Scientist: The binder covers a largely helical patch near the C-terminus of a type III pantothenate kinase from Weeksellaceae, along with neighbouring loops and residues near the N-terminus.

The target sequence is MGTDIYANLVAAHHLYPEGKKIIIDFGTALTASCIAENGETIGVIIAPGIITSLNSLVGQTAQLPEIELVKPQSVLGLDTVSCMQSGMVYGFLGMVEGFVERINEEVEDQCMVIATGGVSHIYKPLTSKIHIADRLHTLKGLYHLGANI

The starting minibinder is GESLFEKLLREVRRARKEALNNEEKLDEIIEELNKKFKELFKEDGYSDEELKDFMEFDKEDKKELRKFFKKDIKEEIRRRQ

Predicted complex (target, then binder):
């Protein structure tokens, strides 16, 4: 289990003590981590990160430009930039929503969903499946771990 | 050697100890903590882009951390009474 995953779980347990939680971390990898109310780790999903995926797409496809991660005007684009923006924004949004739905089904509950990582602010307003966005979540976990030792 | 996790924990412990003893310097402590985190992540191989996404505290982040530290300081003083 990675350092950031452990810190994320600890933070969720201490900051939001009731119920099961899912932490979506938009880090170098995209992760979805689930923790029980009692602090036991239920499990983790690890997927490619959005920034690294975009950099790979641009770097390995000579005809594709660098883009900014912003919501395009429509899902289906007619120019390269908006097509790429739609794929990155809506594709990763769909992945996150899918993780939440599948985790909730498996644990037979409706978990509180916390998003962290640098781009979490882009995704929070795009879905009702993310309840909290906190860029400092991982740091708060490290802080709590340090205080308890 | 010492893992990245252990190094980050050590820096957080140091920052907390300083904040408990010198609450008036909290803004400086938060700035130093951010600097140390960026240095440690960079040493561990994180790119400048990744550091910007994960470790750069903007003004709002610093305000939130200040509140977070102040809340902890108040609770720790109460626990010690």
């Amino acid at each position: 289990m990675g350092t950031d995953i452990y810190a994320n779980l600890v933070a969720a347990h201490h900051l939001y003590p009731e119920g099961k939680k899912i932490i979506i971390d938009f880090g170098t990898a995209l992760t979805a981590s689930c923790i029980a109310e009692n602090g036991e780790t239920i499990g983790v999903i690890i997927a490619p990160g959005i920034i690294t995926s975009l950099n790979s797409l641009v770097g390995q496809t000579a005809q594709l430009p660098e883009i900014e991660l912003v919501k395009p005007q429509s899902v289906l684009g007619l120019d390269t930039v908006s097509c790429m923006q739609s794929g990155m924004v809506y594709g990763f949004l769909g992945m996150v929503e899918g993780f939440v739905e599948r985790i909730n089904e498996e644990v037979e509950d409706q978990c509180m969903v916390i998003a962290t990582g640098g781009v979490s602010h882009i995704y929070k307003p795009l879905t009702s499946k993310i309840h909290i966005a906190d860029r400092l979540h991982t740091l708060k976990g490290l802080y709590h771990l340090g205080a308890n030792i | 050697g010492e893992s990245l996790f252990e190094k980050l924990l050590r820096e957080v412990r140091r920052a907390r100890k300083e904040a408990l003893n010198n609450e008036e310097k909290l803004d400086e402590i938060i700035e130093e903590l951010n600097k140390k985190f960026k240095e440690l992540f960079k040493e561990d191989g994180y790119s400048d882009e990744e550091l910007k996404d994960f470790m750069e505290f903007d003004k709002e982040d610093k305000k939130e951390l200040r509140k977070f530290f102040k809340k902890d300081i108040k609770e720790e003083i109460r626990r010690r009474q």

What holds them together?

Colleague: The binder's first, second and fourth helices set hydrophobic side chains against target L136, L139, L142 and Y143, flanked by salt bridges to target R135 and K140. All structures and binding effects here are computed, and only experiments could confirm them. Each trial swaps binder residues in the template, the best design so far.

Scientist: Take D53V, in helix 3. The aspartate grazes target I51 and G118.

Colleague: Predicted binding is about the same. Valine only brushes target G118 and R135, so one marginal contact seems to replace another. The template keeps D53.

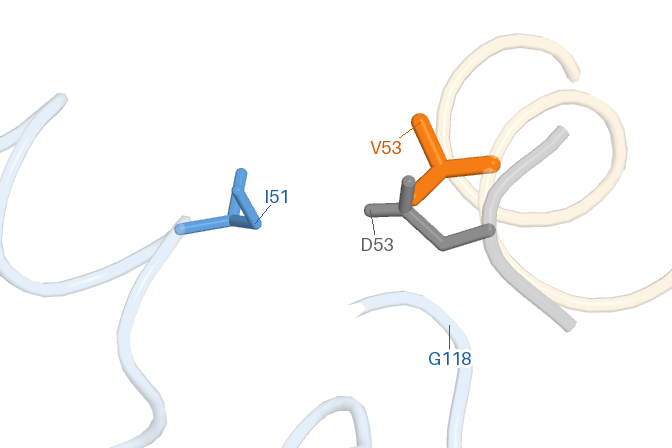
D53V near target I51 and G118, with the old side chain gray, the new one orange and target residues blue. Here and below, any dashes link polar atoms that lie close in one sampled model; the text counts only contacts that most of the models share.

Scientist: What about E49R, in the same helix? The glutamate has no lasting contact with the target.

Colleague: Predicted binding hardly moves. Arginine reaches target N55 and hydrogen-bonds to it, but an exposed bond may gain little over bonding to water. E49 stays.

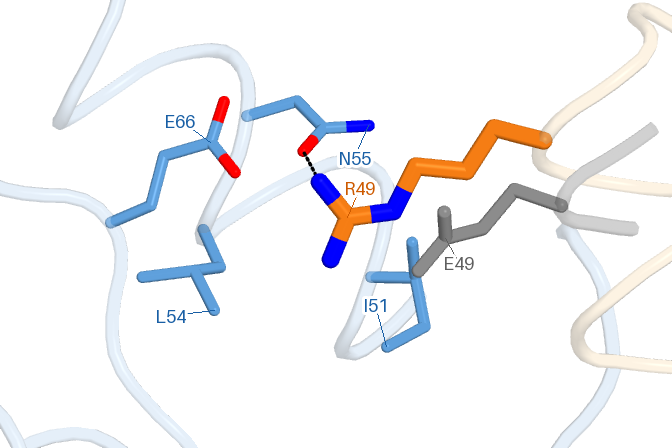
E49R with target I51, L54, N55 and E66.

Scientist: And F5M, in helix 1? The ring rests on target T3, Y6, L142 and L145.

Colleague: That makes predicted binding weaker. Methionine touches target T3, D4 and L142 but loses Y6 and L145. A broad, rigid ring probably covers this patch better than a flexible chain, so F5 remains.

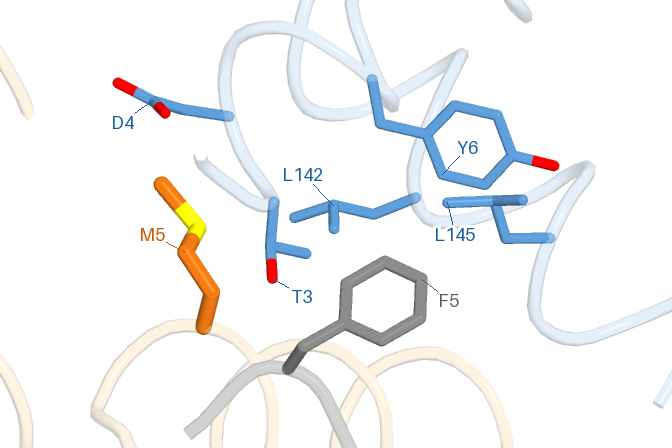
F5M among target T3, D4, Y6, L142 and L145.

Scientist: Further along helix 1 is V12S. Valine lies against target L142 and Y143.

Colleague: Predicted binding is stronger, and this becomes the template. Serine hydrogen-bonds to the backbone of target L142, Y143 and G146. The pose shifts, bringing binder L33 and N34 onto target Y143. A small hydroxyl likely suits the backbone groups available near the end of this target helix, which valine cannot bond to.

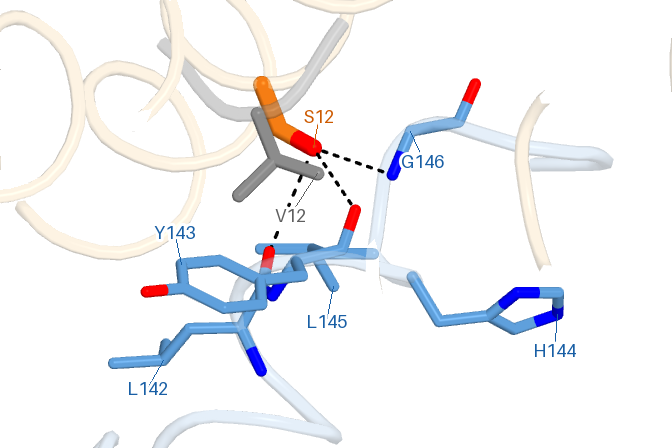
V12S beside target L142, Y143 and G146, with the old binder laid onto the new pose.

Scientist: How does L4E fare? That helix 1 leucine sits on target T3.

Colleague: Predicted binding is far weaker, so L4 stays. Glutamate makes no steady contact, and binder S12 loses its bonds to target L142 and Y143. The leucine may help seat the whole helix.

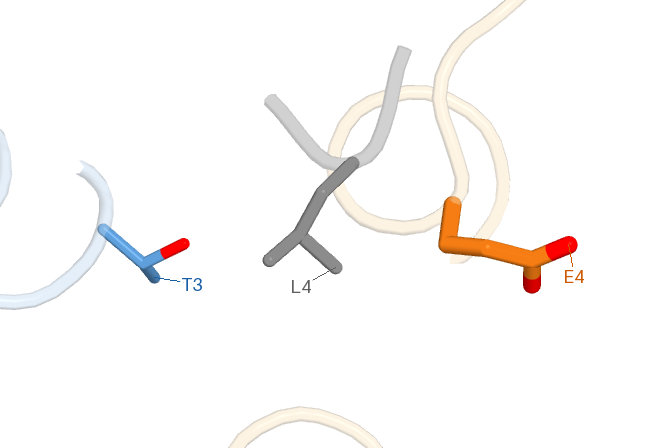
L4E next to target T3.

Scientist: Consider L9W+D61W. In helix 1, L9 touches target L145. In helix 4, D61 forms a salt bridge with target R135 and rests on L136.

Colleague: The pair gives far weaker predicted binding and is dropped. No reliable pose emerges, so the new contacts are unknown. Crowding or the missing salt bridge could be responsible, but neither swap is tested alone.

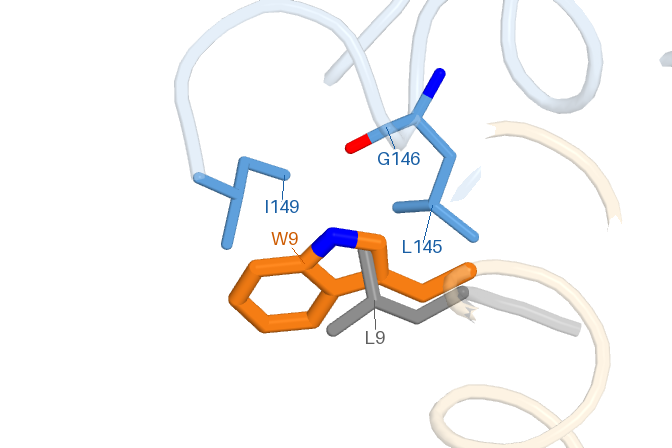
L9W near target L145, G146 and I149, with the variant laid onto the earlier design's pose.

Scientist: What happens with Y46V? This loop tyrosine hydrogen-bonds to target D4.

Colleague: Predicted binding is essentially unchanged. Valine loses touch with the target, which suggests that the bond contributes little. The template retains Y46.

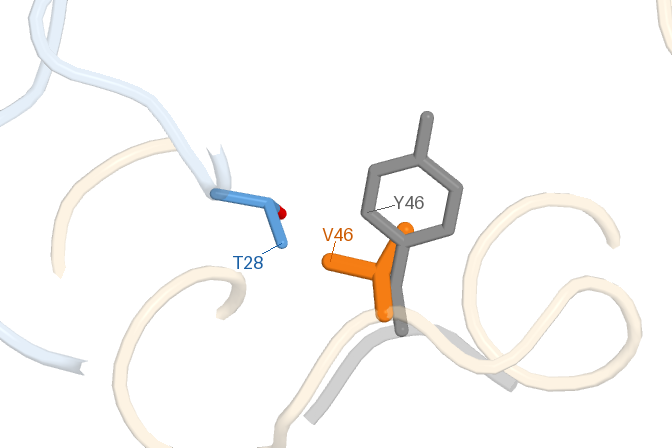
Y46V near target T28, with the old binder laid onto the new pose.

Scientist: Then S12H+F37W. S12 has those backbone bonds, and F37 in helix 2 contacts target L139, L142 and Y143.

Colleague: Together they make predicted binding weaker, and neither is kept. Histidine bonds only to the backbone of target Y143, while tryptophan keeps the phenylalanine's partners. Lost hydrogen bonds are a plausible cause, though the larger ring at binder position 37 could also matter.

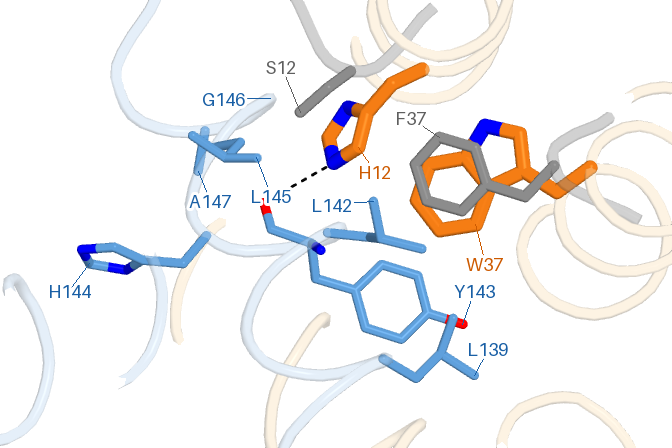
S12H+F37W against target L139, L142, Y143 and G146.

Scientist: And L65M, in helix 4? Leucine meets target L136, L139 and Y143.

Colleague: There is no real change in predicted binding. Methionine keeps those neighbours and adds target K140, while binder F37 slips off L139. Either aliphatic chain seems to fit, and L65 stays.

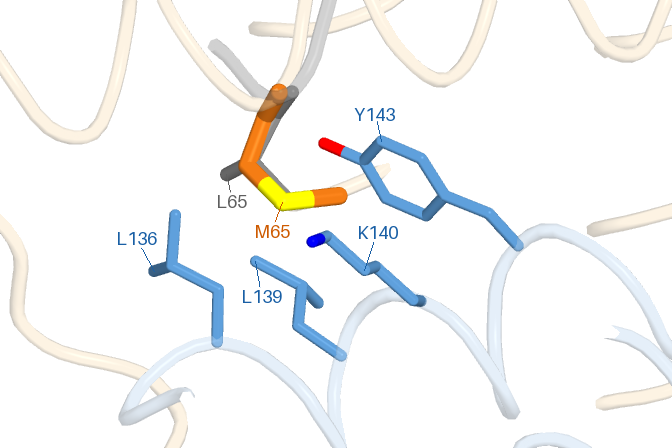
L65M with target L136, L139, K140 and Y143.

Scientist: What does F57L do? The phenylalanine sits in a loop and leans on target L139.

Colleague: It gives stronger predicted binding and joins S12 in the template. Leucine leans on the same residue, so the contacts don't explain the gain. Perhaps the smaller side chain fits more easily.

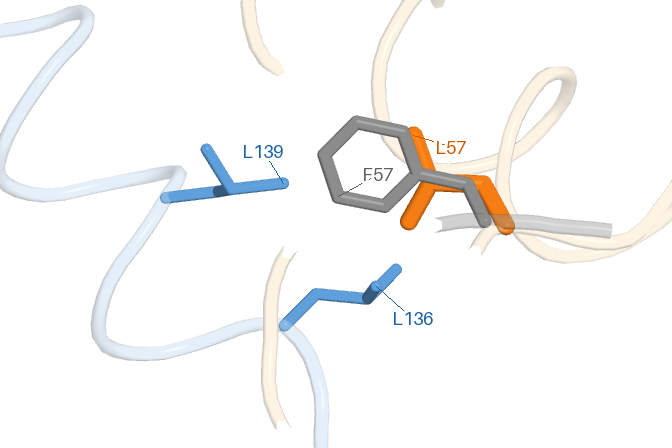
F57L beside target L136 and L139.

Scientist: Now E64P, in helix 4. Glutamate touches target L136 and pairs with K140, though it is also near the like-charged D134.

Colleague: Predicted binding becomes far weaker, with no dependable pose, so E64 is retained. Proline cannot form the salt bridge and lacks the backbone hydrogen a helix needs, so it may also distort this contact helix.

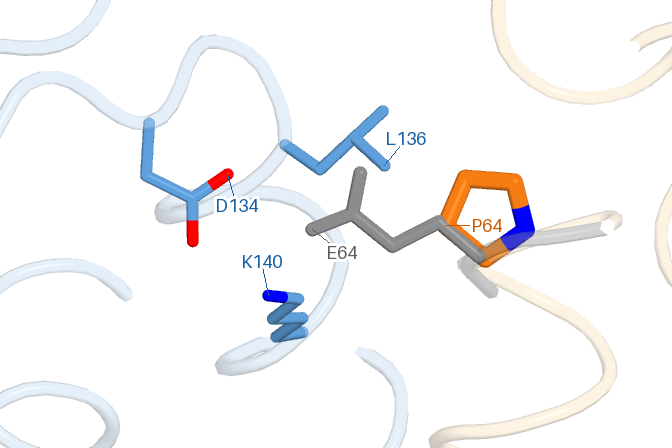
E64P near target D134, L136 and K140.

Scientist: How about K25E+I30P? K25 is in a loop with no stable target contact, and I30 in helix 2 just brushes target Y143.

Colleague: Predicted binding stays about level, and the template is unchanged. E25 also finds no partner, while P30 settles against target Y143. Proline may be tolerated here because it lies early in its helix.

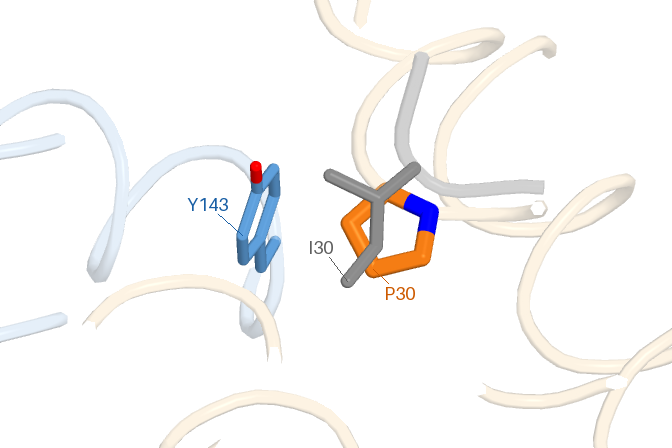
I30P beside target Y143.

Scientist: Take F54I, in helix 3. In this template the ring rests on target T138.

Colleague: Predicted binding is much the same. Isoleucine only skims target T138 and L139, so close aromatic packing appears dispensable here. F54 stays.

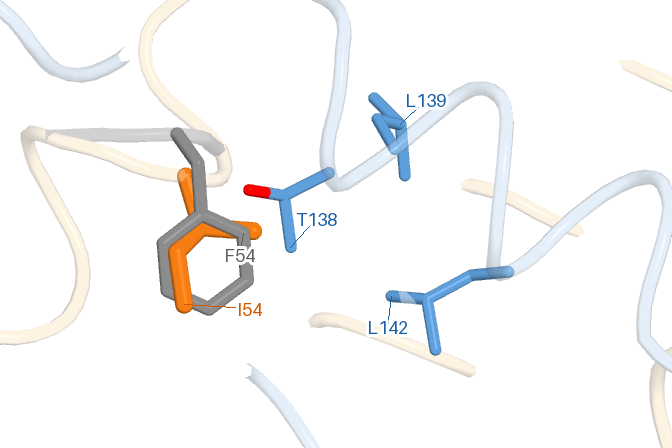
F54I with target T138, L139 and L142.

Scientist: And L57F+F68D? L57 touches target L139, while F68 in helix 4 spans target H14, L15, K140 and Y143.

Colleague: Far weaker binding is predicted, and both are discarded. F57 still meets target L139. D68 touches target K140 and hydrogen-bonds to H144, but gives up H14, L15 and Y143. Restoring F57 undoes an earlier gain, and losing the broad aromatic cover probably adds to the cost.

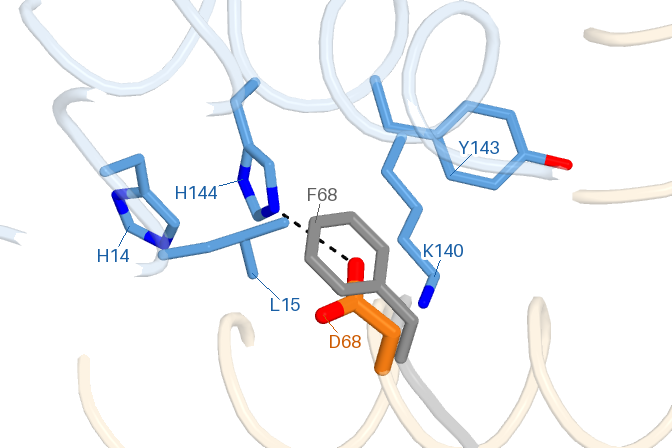
F68D among target H14, L15, K140, Y143 and H144.

Scientist: What about R13E, in helix 1? Arginine lies over target G146.

Colleague: The charge reversal leaves predicted binding about where it is. Glutamate lies over the same glycine, so charge seems unimportant at this spot. The swap is not carried forward.

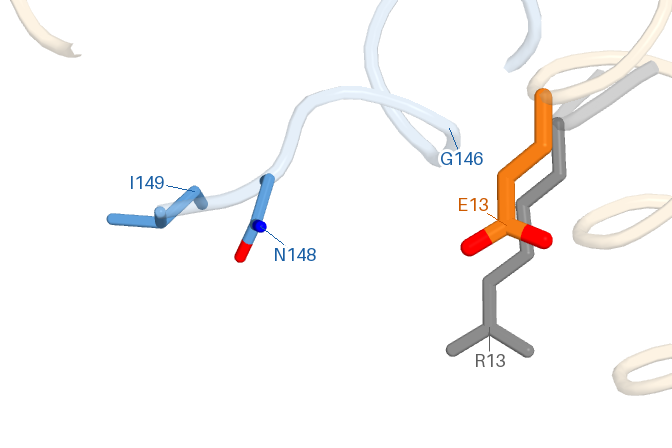
R13E near target G146, N148 and I149.

Scientist: Consider L65Y+E76D, both in helix 4. L65 contacts target L136, L139 and Y143, and E76 grazes target A147.

Colleague: Predicted binding is far weaker, so the template stands. Y65 keeps the same neighbours and D76 rests on target A147, but binder S12 loses its bond to target L142. Tyrosine may be too bulky where leucine and methionine fit, although the swaps cannot be separated.

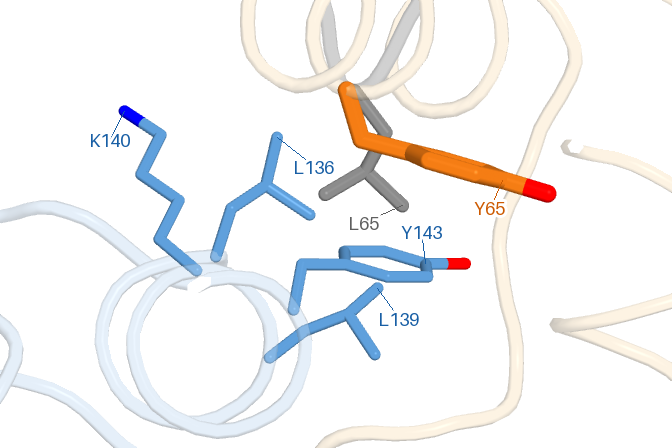
L65Y against target L136, L139, K140 and Y143.

Scientist: And R13S+I30L? R13 lies over target G146, and I30 lightly touches target Y143.

Colleague: Predicted binding is stronger, and both enter the template. L30 packs against target Y143, while S13 just skims G146 and I149. Binder L9, S12 and F41 gain contacts with target I149, L145 and T3, respectively. The binder may be settling more snugly, but neither swap can take the credit alone.

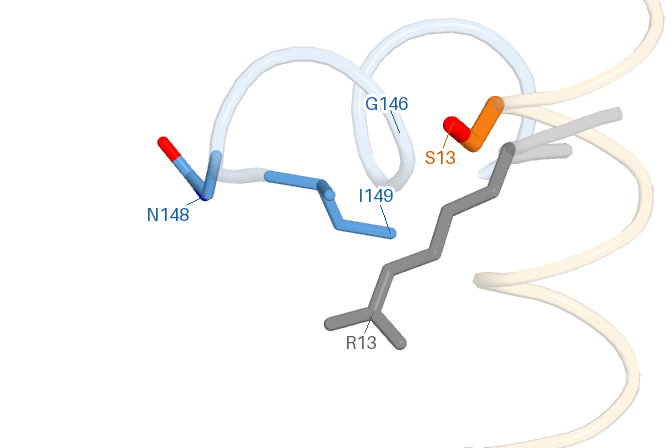
R13S near target G146, N148 and I149.

Scientist: Which design comes out best overall?

Colleague: That one, carrying V12S+R13S+I30L+F57L. Its predicted binding is far stronger than the starting design's, and its interface is modelled with confidence.

Its sequence is GESLFEKLLRESSRARKEALNNEEKLDEILEELNKKFKELFKEDGYSDEELKDFMELDKEDKKELRKFFKKDIKEEIRRRQ

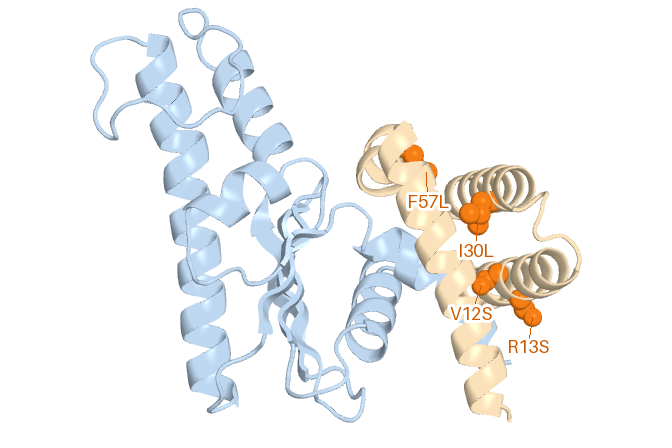
The final complex, with the target pale blue, the binder pale orange and side chains that differ from the start as orange spheres.

Scientist: So what does this target want from a binder?

Colleague: The predictions favor hydrophobic cover over target L136, L139, L142, Y143 and L145, with a small hydroxyl at binder position 12 bonding to the backbone of target L142, Y143 and G146. On the binder, they favor leucine at 4 and 57, phenylalanine at 5, and leucine or methionine at 65. Paired swaps give less direct support for keeping F37 and F68 and for combining S13 with L30. Binder D61 and E64 complement target R135 and K140, though the value of those salt bridges is never isolated.

The predictions argue against glutamate at binder position 4 and proline at 64, and more tentatively against aspartate at 68 or bulkier residues at 9, 12, 37, 61 and 65. Peripheral binder positions 46, 49, 53 and 54 tolerate the swaps tried, and an extra contact there need not mean stronger predicted binding.